The target is a helix-turn-helix DNA-binding protein of the TyrR/PhhR family, from Gammaproteobacteria, and the sequence below may be a single domain of it. Proteins with this fold typically use it to grip DNA.

Target sequence: FFIPPQPQSVGGGSTTLNIDGSLDEIMRDYESQVLERLYQSFPSSRKLAKRLNVSHTSIANKLRDYGIRKN

The site covers one face of the helices and the loops beside them. It is rich in charge: D24, E25, D29, E36 and D65 are acidic, while R28, R37, R64 and R69 are basic. Between them lie the aromatic rings of Y30 and Y66, the polar Q33 and Q40, and a greasy patch around L17 and I19.

The binder is an antibody Fv, and its residues are numbered sequentially along each chain. The heavy chain faces mainly L17, Y30, Q33 and E36; the light chain faces mainly D29, D65, Y66 and R69.

Starting sequence, heavy then light: VH: EVQLQQSGPELVKPGASVKMSCKASGYTFVLYSTHWVKQKPGQGLEWIGFINPFLELIKYNEKFKGKATLTSDKSSSTAYMELSSLTSKDSAVYYCARGQFTSRAMDYWGQGTTLTVSS VL: DVLMTQTPLSLPVSLGDQASISCRSSQSLLYKYGKSKLEWYLQKPGQSPKLLIYKVSNRFSGVPDRFSGSGSGTDFTLKISRVEAEDLGVYYCFQNFYSPSTFGGGTKLEIK

Structure prediction before any mutation:
């Protein structure tokens, strides 16, 4: 006698953190949100790069690639 | 299992403020954004903004800056929106919605709070 | 602001027909690292909106495979291969890449 397996919820319906996508996708989406938040406190690519101890060019590219704009 | 329970309908006079709530259950509240969306009767959807409690990231549609204030209470898993200086143009249904952890797509929505501003 | 323009505004169909809804953005939504943050929502009469599609073509959990999304850059399409009565309502596209995030004006799918 066969009993089928019970379905399990995938994604945000449980007490556990549900994370979709590849590692690269997850990390880039989270990085974009961190940069978005820090850009509010350091609202130029030069200031943000200095705060994060990375090159200005790296930060300028990331802001553009993630669609993060000055208001 | 994921649920967003919004506070009940509000009837207020022009010039007042109202603070509506969106209580989350069934997920780790602080790790997800909560969006707010306006819909006037018979009209389309308009994005107000979102709040992410863990990142302390709040974004507003410029149209709603000064009108809407988004806050949250991590201990009660509740997001709040306060609307100030109310006029009849603020009469609408207001939805809260959970943004997915990575994409921030609005995957689960509250039932809406109806706000009526009348003289 | 990124303006999202949907066509048509009203789409009368017979049950079983294919339906196609267009969404055009005023700025490119190309994303270097993946699919654009372009979403589709359905609002049935008297209900809250519901997520159908995210990242252009990803169906949300529980969404039937008769719904498909496609597009790139500035032009995006939602297709329904065989319209059922439960599909009736207003469809909205939404871009979630540039702030402010913006909805299209909506497309009402209705029985002719």
């Amino acid at each position: 006698f066969f009993i089928p397996p019970q379905p399990q919820s995938v994604g945000g319906g449980s007490t556990t953190l549900n994370i979709d996508g590849s590692l690269d996708e997850i990390m880039r989406d989270y990085e974009s949100q961190v940069l978005e938040r820090l850009y509010q406190s350091f609202p130029s690519s030069r200031k943000l790069a200095k705060r994060l101890n990375v090159s200005h060019t790296s930060i300028a590219n990331k802001l553009r690639d993630y669609g993060i704009r000055k208001n | 299992e994921v649920q967003l329970q919004q506070s009940g309908p509000e009837l207020v006079k022009p010039g007042a403020s109202v603070k509506m709530s969106c209580k989350a259950s069934g997920y780790t509240f602080v790790l997800y954004s909560t969006h707010w969306v306006k819909q006037k009767p018979g009209q389309g959807l308009e994005w107000i903004g979102f709040i992410n409690p863990f990142l302390e990231l709040i974004k507003y549609n410029e149209k709603f800056k000064g009108k809407a204030t988004l806050t949250s209470d991590k201990s009660s898993s509740t997001a709040y929106m306060e609307l100030s200086s109310l006029t009849s143009k603020d009469s609408a249904v207001y939805y809260c919605a959970r943004g997915q952890f990575t994409s921030r797509a609005m995957d689960y929505w509250g039932q809406g709070t109806t706000l009526t501003v009348s003289s | 602001d990124v303006l999202m323009t949907q066509t048509p505004l009203s789409l009368p169909v017979s049950l079983g027909d294919q339906a196609s809804i267009s969404c055009r953005s005023s700025q490119s939504l190309l994303y270097k690292y993946g699919k654009s943050k372009l979403e589709w929502y359905l609002q049935k009469p008297g209900q809250s909106p519901k997520l159908l599609i995210y990242k252009v073509s990803n169906r949300f959990s529980g969404v039937p495979d008769r719904f498909s999304g496609s597009g790139s850059g500035t032009d995006f399409t939602l297709k329904i291969s065989r319209v059922e009565a439960e599909d009736l309502g207003v469809y909205y596209c939404f871009q979630n890449f540039y702030s402010p995030s913006t909805f299209g004006g909506g497309t009402k799918l209705e029985i002719k």

Every effect reported here rests on how a structure prediction model scores the interface; the structures are computed too, and nothing has been measured.

### Heavy F54R/R104K

Both changes are in the heavy chain. F54, in CDR-H2, only grazes the target's Y30. R104, in CDR-H3, packs against Q33 and forms a salt bridge with E36. The computed verdict is an equivalent binder, so the parent sequence stays as it is. R54 still only grazes Y30, and K104 makes slight contact with Q33 without the salt bridge. Lysine keeps the positive charge near E36, which may be why the swap is tolerated.

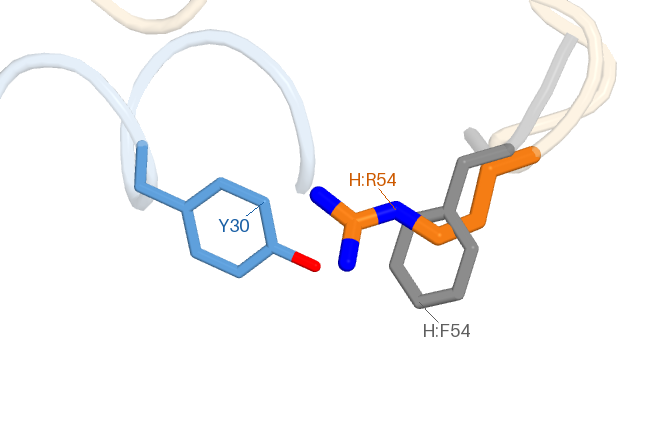
Close-up of heavy F54R, with the old side chain in gray, the new one in orange and the target's Y30 in blue. The close-ups each come from a single predicted structure, whose polar contacts are dashed; only those that persist from model to model count as bonds in the text.

### Heavy L57Y/R104W

L57, in CDR-H2, packs against the target's E36 and R37. R104 is changed again, this time to a large aromatic residue. With L57Y/R104W, the antibody is predicted to lose affinity relative to the parent sequence, which is kept. Y57 holds its contacts and adds Q40, while W104 packs on and hydrogen-bonds to Q33. The salt bridge to E36 is gone, as is the packing of heavy L55 on Y30. Tryptophan carries no charge to offer E36, a plausible reason for the loss, though the two changes are not separated.

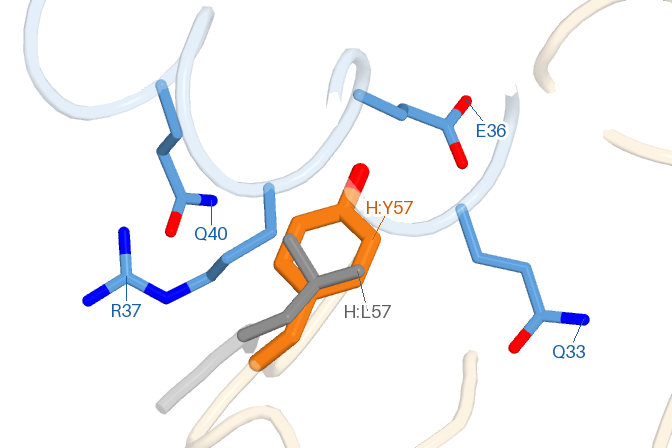
Close-up of heavy L57Y beside the target's Q33, E36, R37 and Q40.

### Heavy E56S/light F97L

Heavy E56, in CDR-H2, reaches the target's R37 through a backbone hydrogen bond. Light F97, in CDR-L3, packs on Y66 and G67. If E56S/F97L is engineered in, the target is expected to find the antibody a looser partner, and the parent sequence is retained. S56 keeps the backbone hydrogen bond, but L97 only skims Y66 and G67. The likelier source of the loss is therefore light 97, where leucine lacks the flat ring that can sit against Y66.

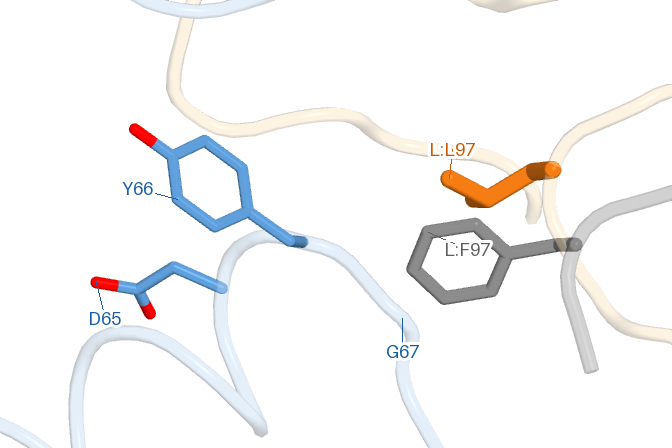
Close-up of light F97L beside the target's D65, Y66 and G67.

### Heavy N52Y/R104Y

N52, in CDR-H2, lies at the edge of the target's Q33 with little contact. R104 is replaced once more, now by tyrosine. Scored against the target, N52Y/R104Y gives a predicted loss in affinity, and neither change is carried forward. Y52 gains nothing noticeable. Y104 still packs on Q33 but no longer pairs with E36, and heavy L55 again lets go of Y30. As with tryptophan, the missing positive charge at 104 is a reasonable suspect.

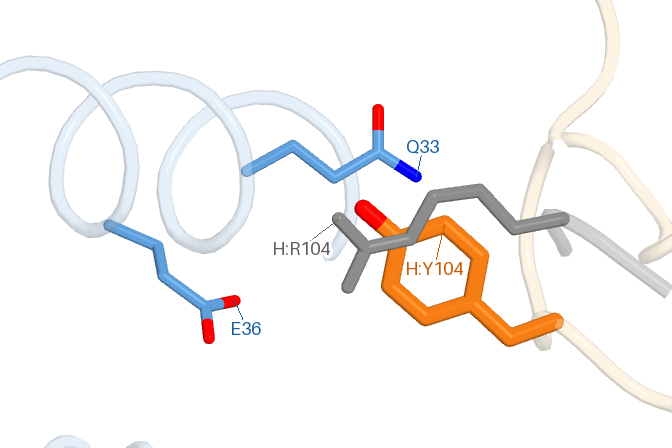
Close-up of heavy R104Y beside the target's Q33 and E36.

### Light Q27D/F97Q

Both changes are in the light chain. Q27, in CDR-L1, hydrogen-bonds to the target's R69, and F97 packs on Y66 and G67. For Q27D/F97Q, modelled binding is down, and the parent sequence stands. D27 has no lasting contact, Q97 only brushes Y66, and light Y98 stops packing on R69. Aspartate has the right charge for R69 but a shorter side chain than glutamine, which may leave it out of reach. Glutamine at 97 also gives up an aromatic ring, so the loss cannot be assigned to one position.

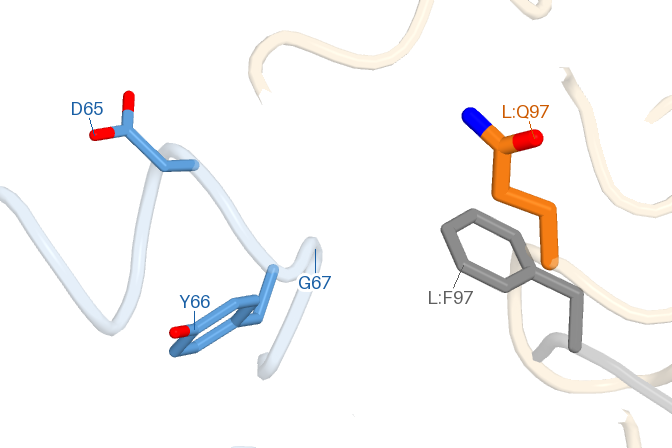
Close-up of light F97Q beside the target's D65, Y66 and G67.

### Heavy L31Y/Y32R

These neighbours in CDR-H1 both pack on the target's L17. The predicted verdict on the double mutant is an equivalent binder; the parent sequence does not change. Y31 has no stable contact, and R32 makes only light contact with L17 and N18. Since the packing from both residues largely disappears at no predicted cost, this corner of the interface probably contributes little.

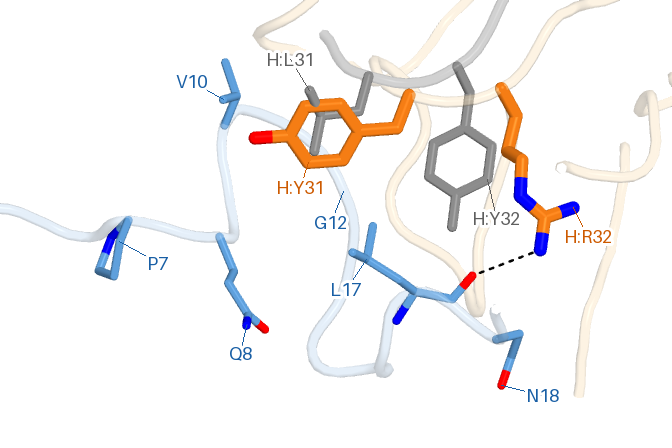
Close-up of heavy L31Y and Y32R beside the target's P7, Q8, V10, G12, L17 and N18.

### Heavy F54W/light Y33M

Heavy F54 is the residue that grazes the target's Y30. Light Y33, in CDR-L1, packs on R28, D65 and Y66 and hydrogen-bonds to D65. After F54W/Y33M, the model expects a large loss in affinity relative to the parent sequence, which is kept. W54 now packs on the target's F1. M33 still packs on the same three residues and gains a backbone hydrogen bond to R28, but methionine's side chain cannot replace the tyrosine's hydrogen bond to D65. That may explain part of the loss. Packing by heavy L55 on Y30 and by light K32 on D65 also goes.

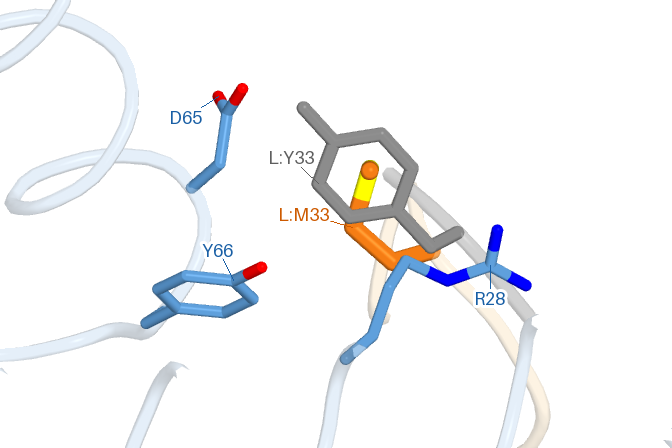
Close-up of light Y33M beside the target's R28, D65 and Y66.

### Light F97L/Y98V

Both changes fall in CDR-L3, where F97 packs on the target's Y66 and G67, and Y98 on G67 and R69. If F97L/Y98V is built in, the target is predicted to find the antibody a looser partner, so the parent sequence remains. L97 barely meets Y66, V98 has no firm contact, and light Q27 loses its hydrogen bond to R69. Two aromatic rings are exchanged for smaller aliphatic groups, which probably strips this end of the interface of its packing.

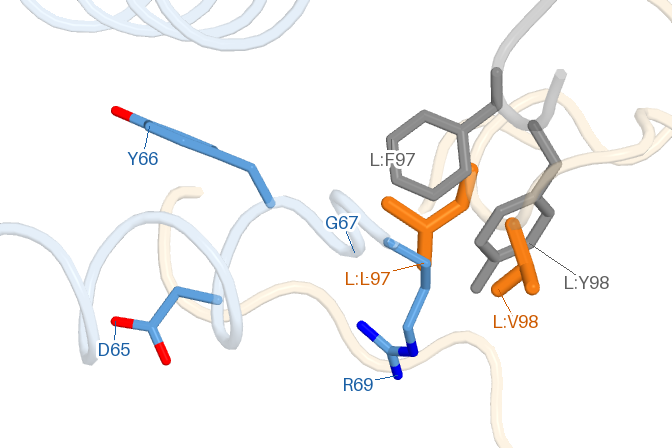
Close-up of light F97L and Y98V beside the target's D65, Y66, G67 and R69.

### Heavy G26L/I58M

G26, in CDR-H1, just touches the target's T15. I58, in CDR-H2, makes a backbone hydrogen bond to Q40. Scored against the target, G26L/I58M shows no predicted change in affinity, and the parent sequence carries on unaltered. L26 makes slight contact with S14 and T15, and M58 keeps its hydrogen bond, as a backbone interaction can when only the side chain changes. Heavy L55 loses Y30 here too, evidently without a predicted penalty.

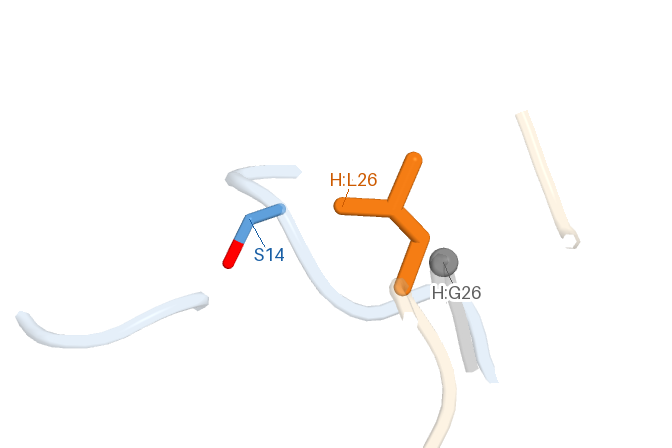
Close-up of heavy G26L beside the target's S14.

### Heavy F101L/light K37A

Heavy F101, in CDR-H3, packs on the target's L17, I19 and Y30, and its backbone hydrogen-bonds to Q33. Light K37, in CDR-L1, forms a salt bridge with D29. For F101L/K37A, computed binding is down; neither change is kept. L101 retains Y30 and the backbone hydrogen bond but loses L17 and I19. A37 touches nothing, and the whole binding pose shifts. A smaller side chain at 101 and a lost charge at 37 could each contribute, and the pair does not show which matters more.

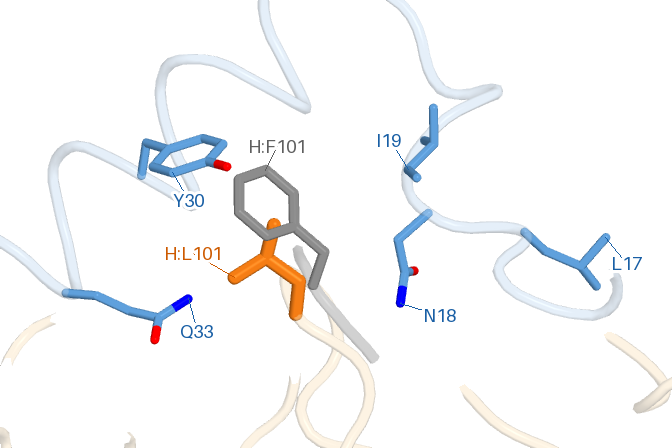
Close-up of heavy F101L beside the target's L17, N18, I19, Y30 and Q33.

### Heavy L55I/light Y98N

Heavy L55, in CDR-H2, packs on the target's Y30 and Q33, and light Y98 on G67 and R69. The verdict is a binder predicted to be impaired, and the parent sequence is unchanged. I55 keeps Q33 but not Y30. N98 only grazes G67, and light Q27 drops its hydrogen bond to R69. Asparagine is small and has no ring, so the weakened packing at 98 is a likely contributor.

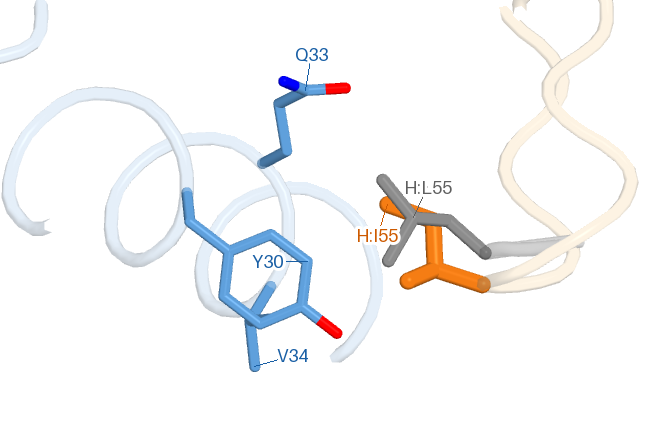
Close-up of heavy L55I beside the target's Y30, Q33 and V34.

### Heavy G26Y/light K32Y

Heavy G26 touches T15 only lightly. Light K32, in CDR-L1, packs on the target's D65 and forms a salt bridge with it. With G26Y/K32Y, the antibody is predicted to gain affinity over the parent sequence, and both changes are carried forward into a new parent. Y26 has no steady contact. Y32 packs on R28, D65 and Y66 and hydrogen-bonds to R28 and D65. Tyrosine gives up a charge but offers both a ring and a polar group, which may suit this mixed surface. Nearby, light Y31 now hydrogen-bonds to D29, and light Y33 trades D65 for D24.

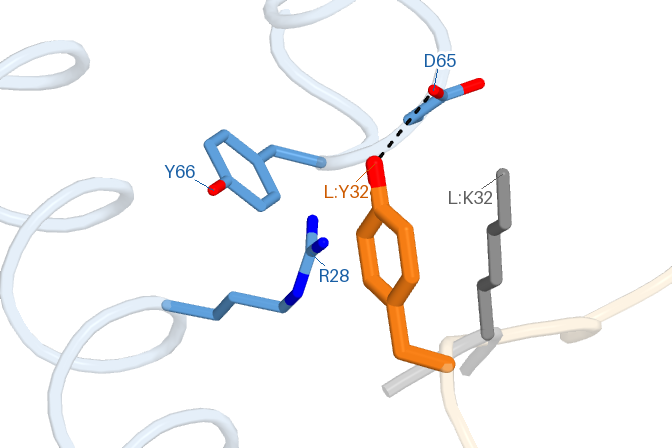
Close-up of light K32Y beside the target's R28, D65 and Y66.

### Light K37H/Y98W

In the new parent sequence, K37 sits close to the target's D29 and S32 with little contact, while Y98 packs on G67 and R69 and hydrogen-bonds to R69. If K37H/Y98W is introduced, the target is expected to find the antibody a much looser partner, and the parent sequence is kept. H37 hydrogen-bonds to D29, and W98 still packs on G67 and R69 but without its hydrogen bond. On the heavy chain, F101 loses I19, T102 loses Q33 and R104 loses its salt bridge with E36. The local contacts do not explain so large a drop; the bulkier tryptophan may disturb the fit more widely.

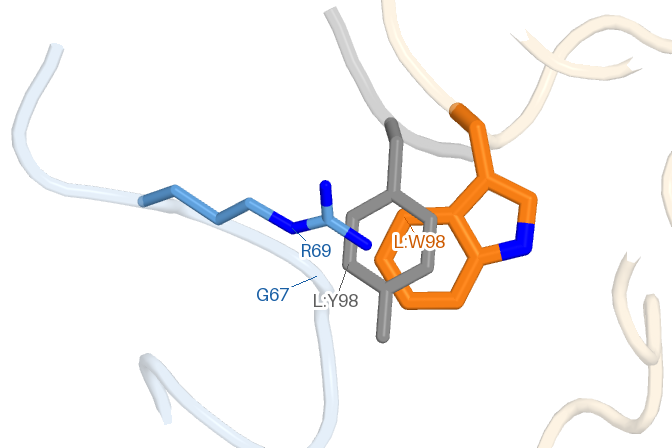
Close-up of light Y98W beside the target's G67 and R69.

### Heavy D107E/light Q27E

Heavy D107, in CDR-H3, hydrogen-bonds to the target's N18, and light Q27 to R69. Scored against the target, D107E/Q27E brings a predicted gain in affinity, and both changes join the parent sequence. E107 keeps the hydrogen bond to N18, while E27 forms a salt bridge with R69. Glutamate is about as long as glutamine but negatively charged, so the new ion pair is the likelier source of the gain, although the changes are not tested apart.

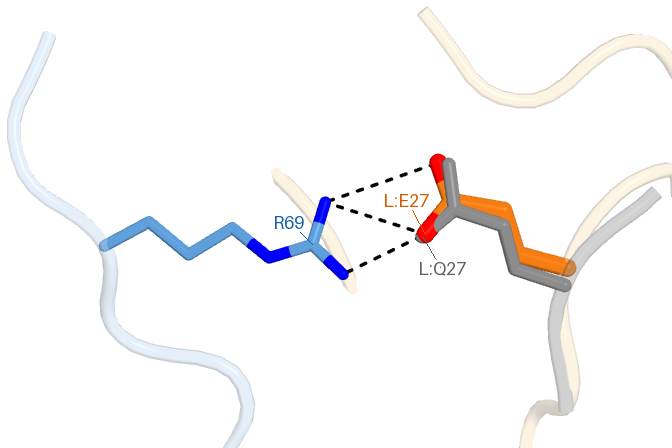
Close-up of light Q27E beside the target's R69.

### Heavy T28I/light Y32K

Heavy T28, in CDR-H1, has no steady contact. Light Y32 packs on the target's R28, D65 and Y66 and hydrogen-bonds to R28 and D65; here it returns to lysine. For T28I/Y32K, modelled binding is down, and the parent sequence stays. I28 also contacts nothing. K32 recovers the salt bridge with D65 but loses the rest, and light Y31 and Y33 give up their hydrogen bonds to D29 and D24. A single charge seems a poor substitute for the tyrosine's broader contact.

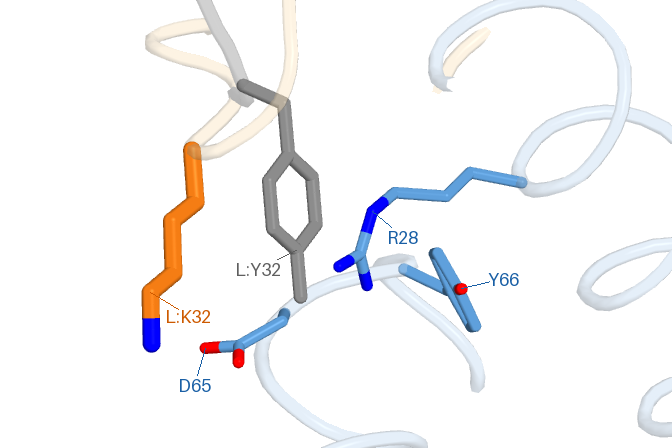
Close-up of light Y32K beside the target's R28, D65 and Y66.

### The final sequence

The best design carries four changes from the start: heavy G26Y and D107E, and light Q27E and K32Y. Its predicted gain over the starting sequence is large, and the model is confident in the interface.

Final sequence, heavy then light: VH: EVQLQQSGPELVKPGASVKMSCKASYYTFVLYSTHWVKQKPGQGLEWIGFINPFLELIKYNEKFKGKATLTSDKSSSTAYMELSSLTSKDSAVYYCARGQFTSRAMEYWGQGTTLTVSS VL: DVLMTQTPLSLPVSLGDQASISCRSSESLLYYYGKSKLEWYLQKPGQSPKLLIYKVSNRFSGVPDRFSGSGSGTDFTLKISRVEAEDLGVYYCFQNFYSPSTFGGGTKLEIK

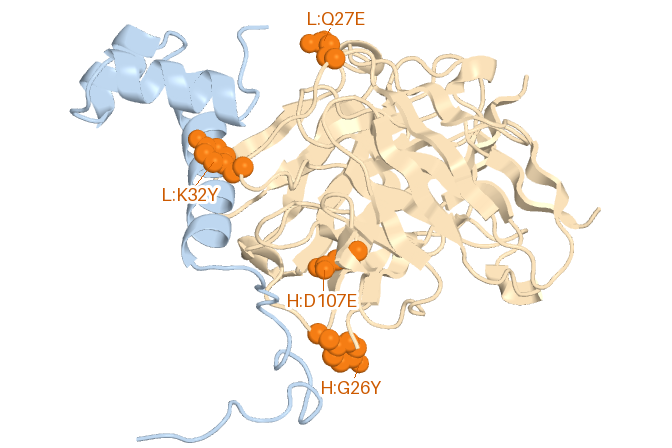
The whole final complex, with the target in pale blue, the binder in pale orange and the side chains that differ from the start as orange spheres.

### What this target wants from a binder

The predictions favor a light chain that meets D65, Y66, G67 and R69 with aromatic and polar side chains. Position 32 has the clearest support: tyrosine accompanies a gain, and its return to lysine a loss. At 97, phenylalanine is favored over leucine or glutamine. At 98, tyrosine is favored over valine, asparagine or tryptophan, so a ring alone is not enough. At 27, facing R69, glutamate looks suitable and aspartate too short. Tyrosine at 33 and lysine at 37 also seem worth keeping.

On the heavy chain, the predictions favor a positive charge at 104 near E36: lysine is tolerated, whereas both aromatic replacements appear in weaker mutants. Phenylalanine at 101 appears to fill the patch formed by L17, I19 and Y30 better than leucine. Positions 31 and 32 look permissive, and 58 accepts methionine while its backbone holds Q40.

What to avoid, then, is trimming the light-chain rings, removing the charge facing E36, or adding bulk at light 98. Because every mutant pairs two changes, these remain leanings rather than isolated effects.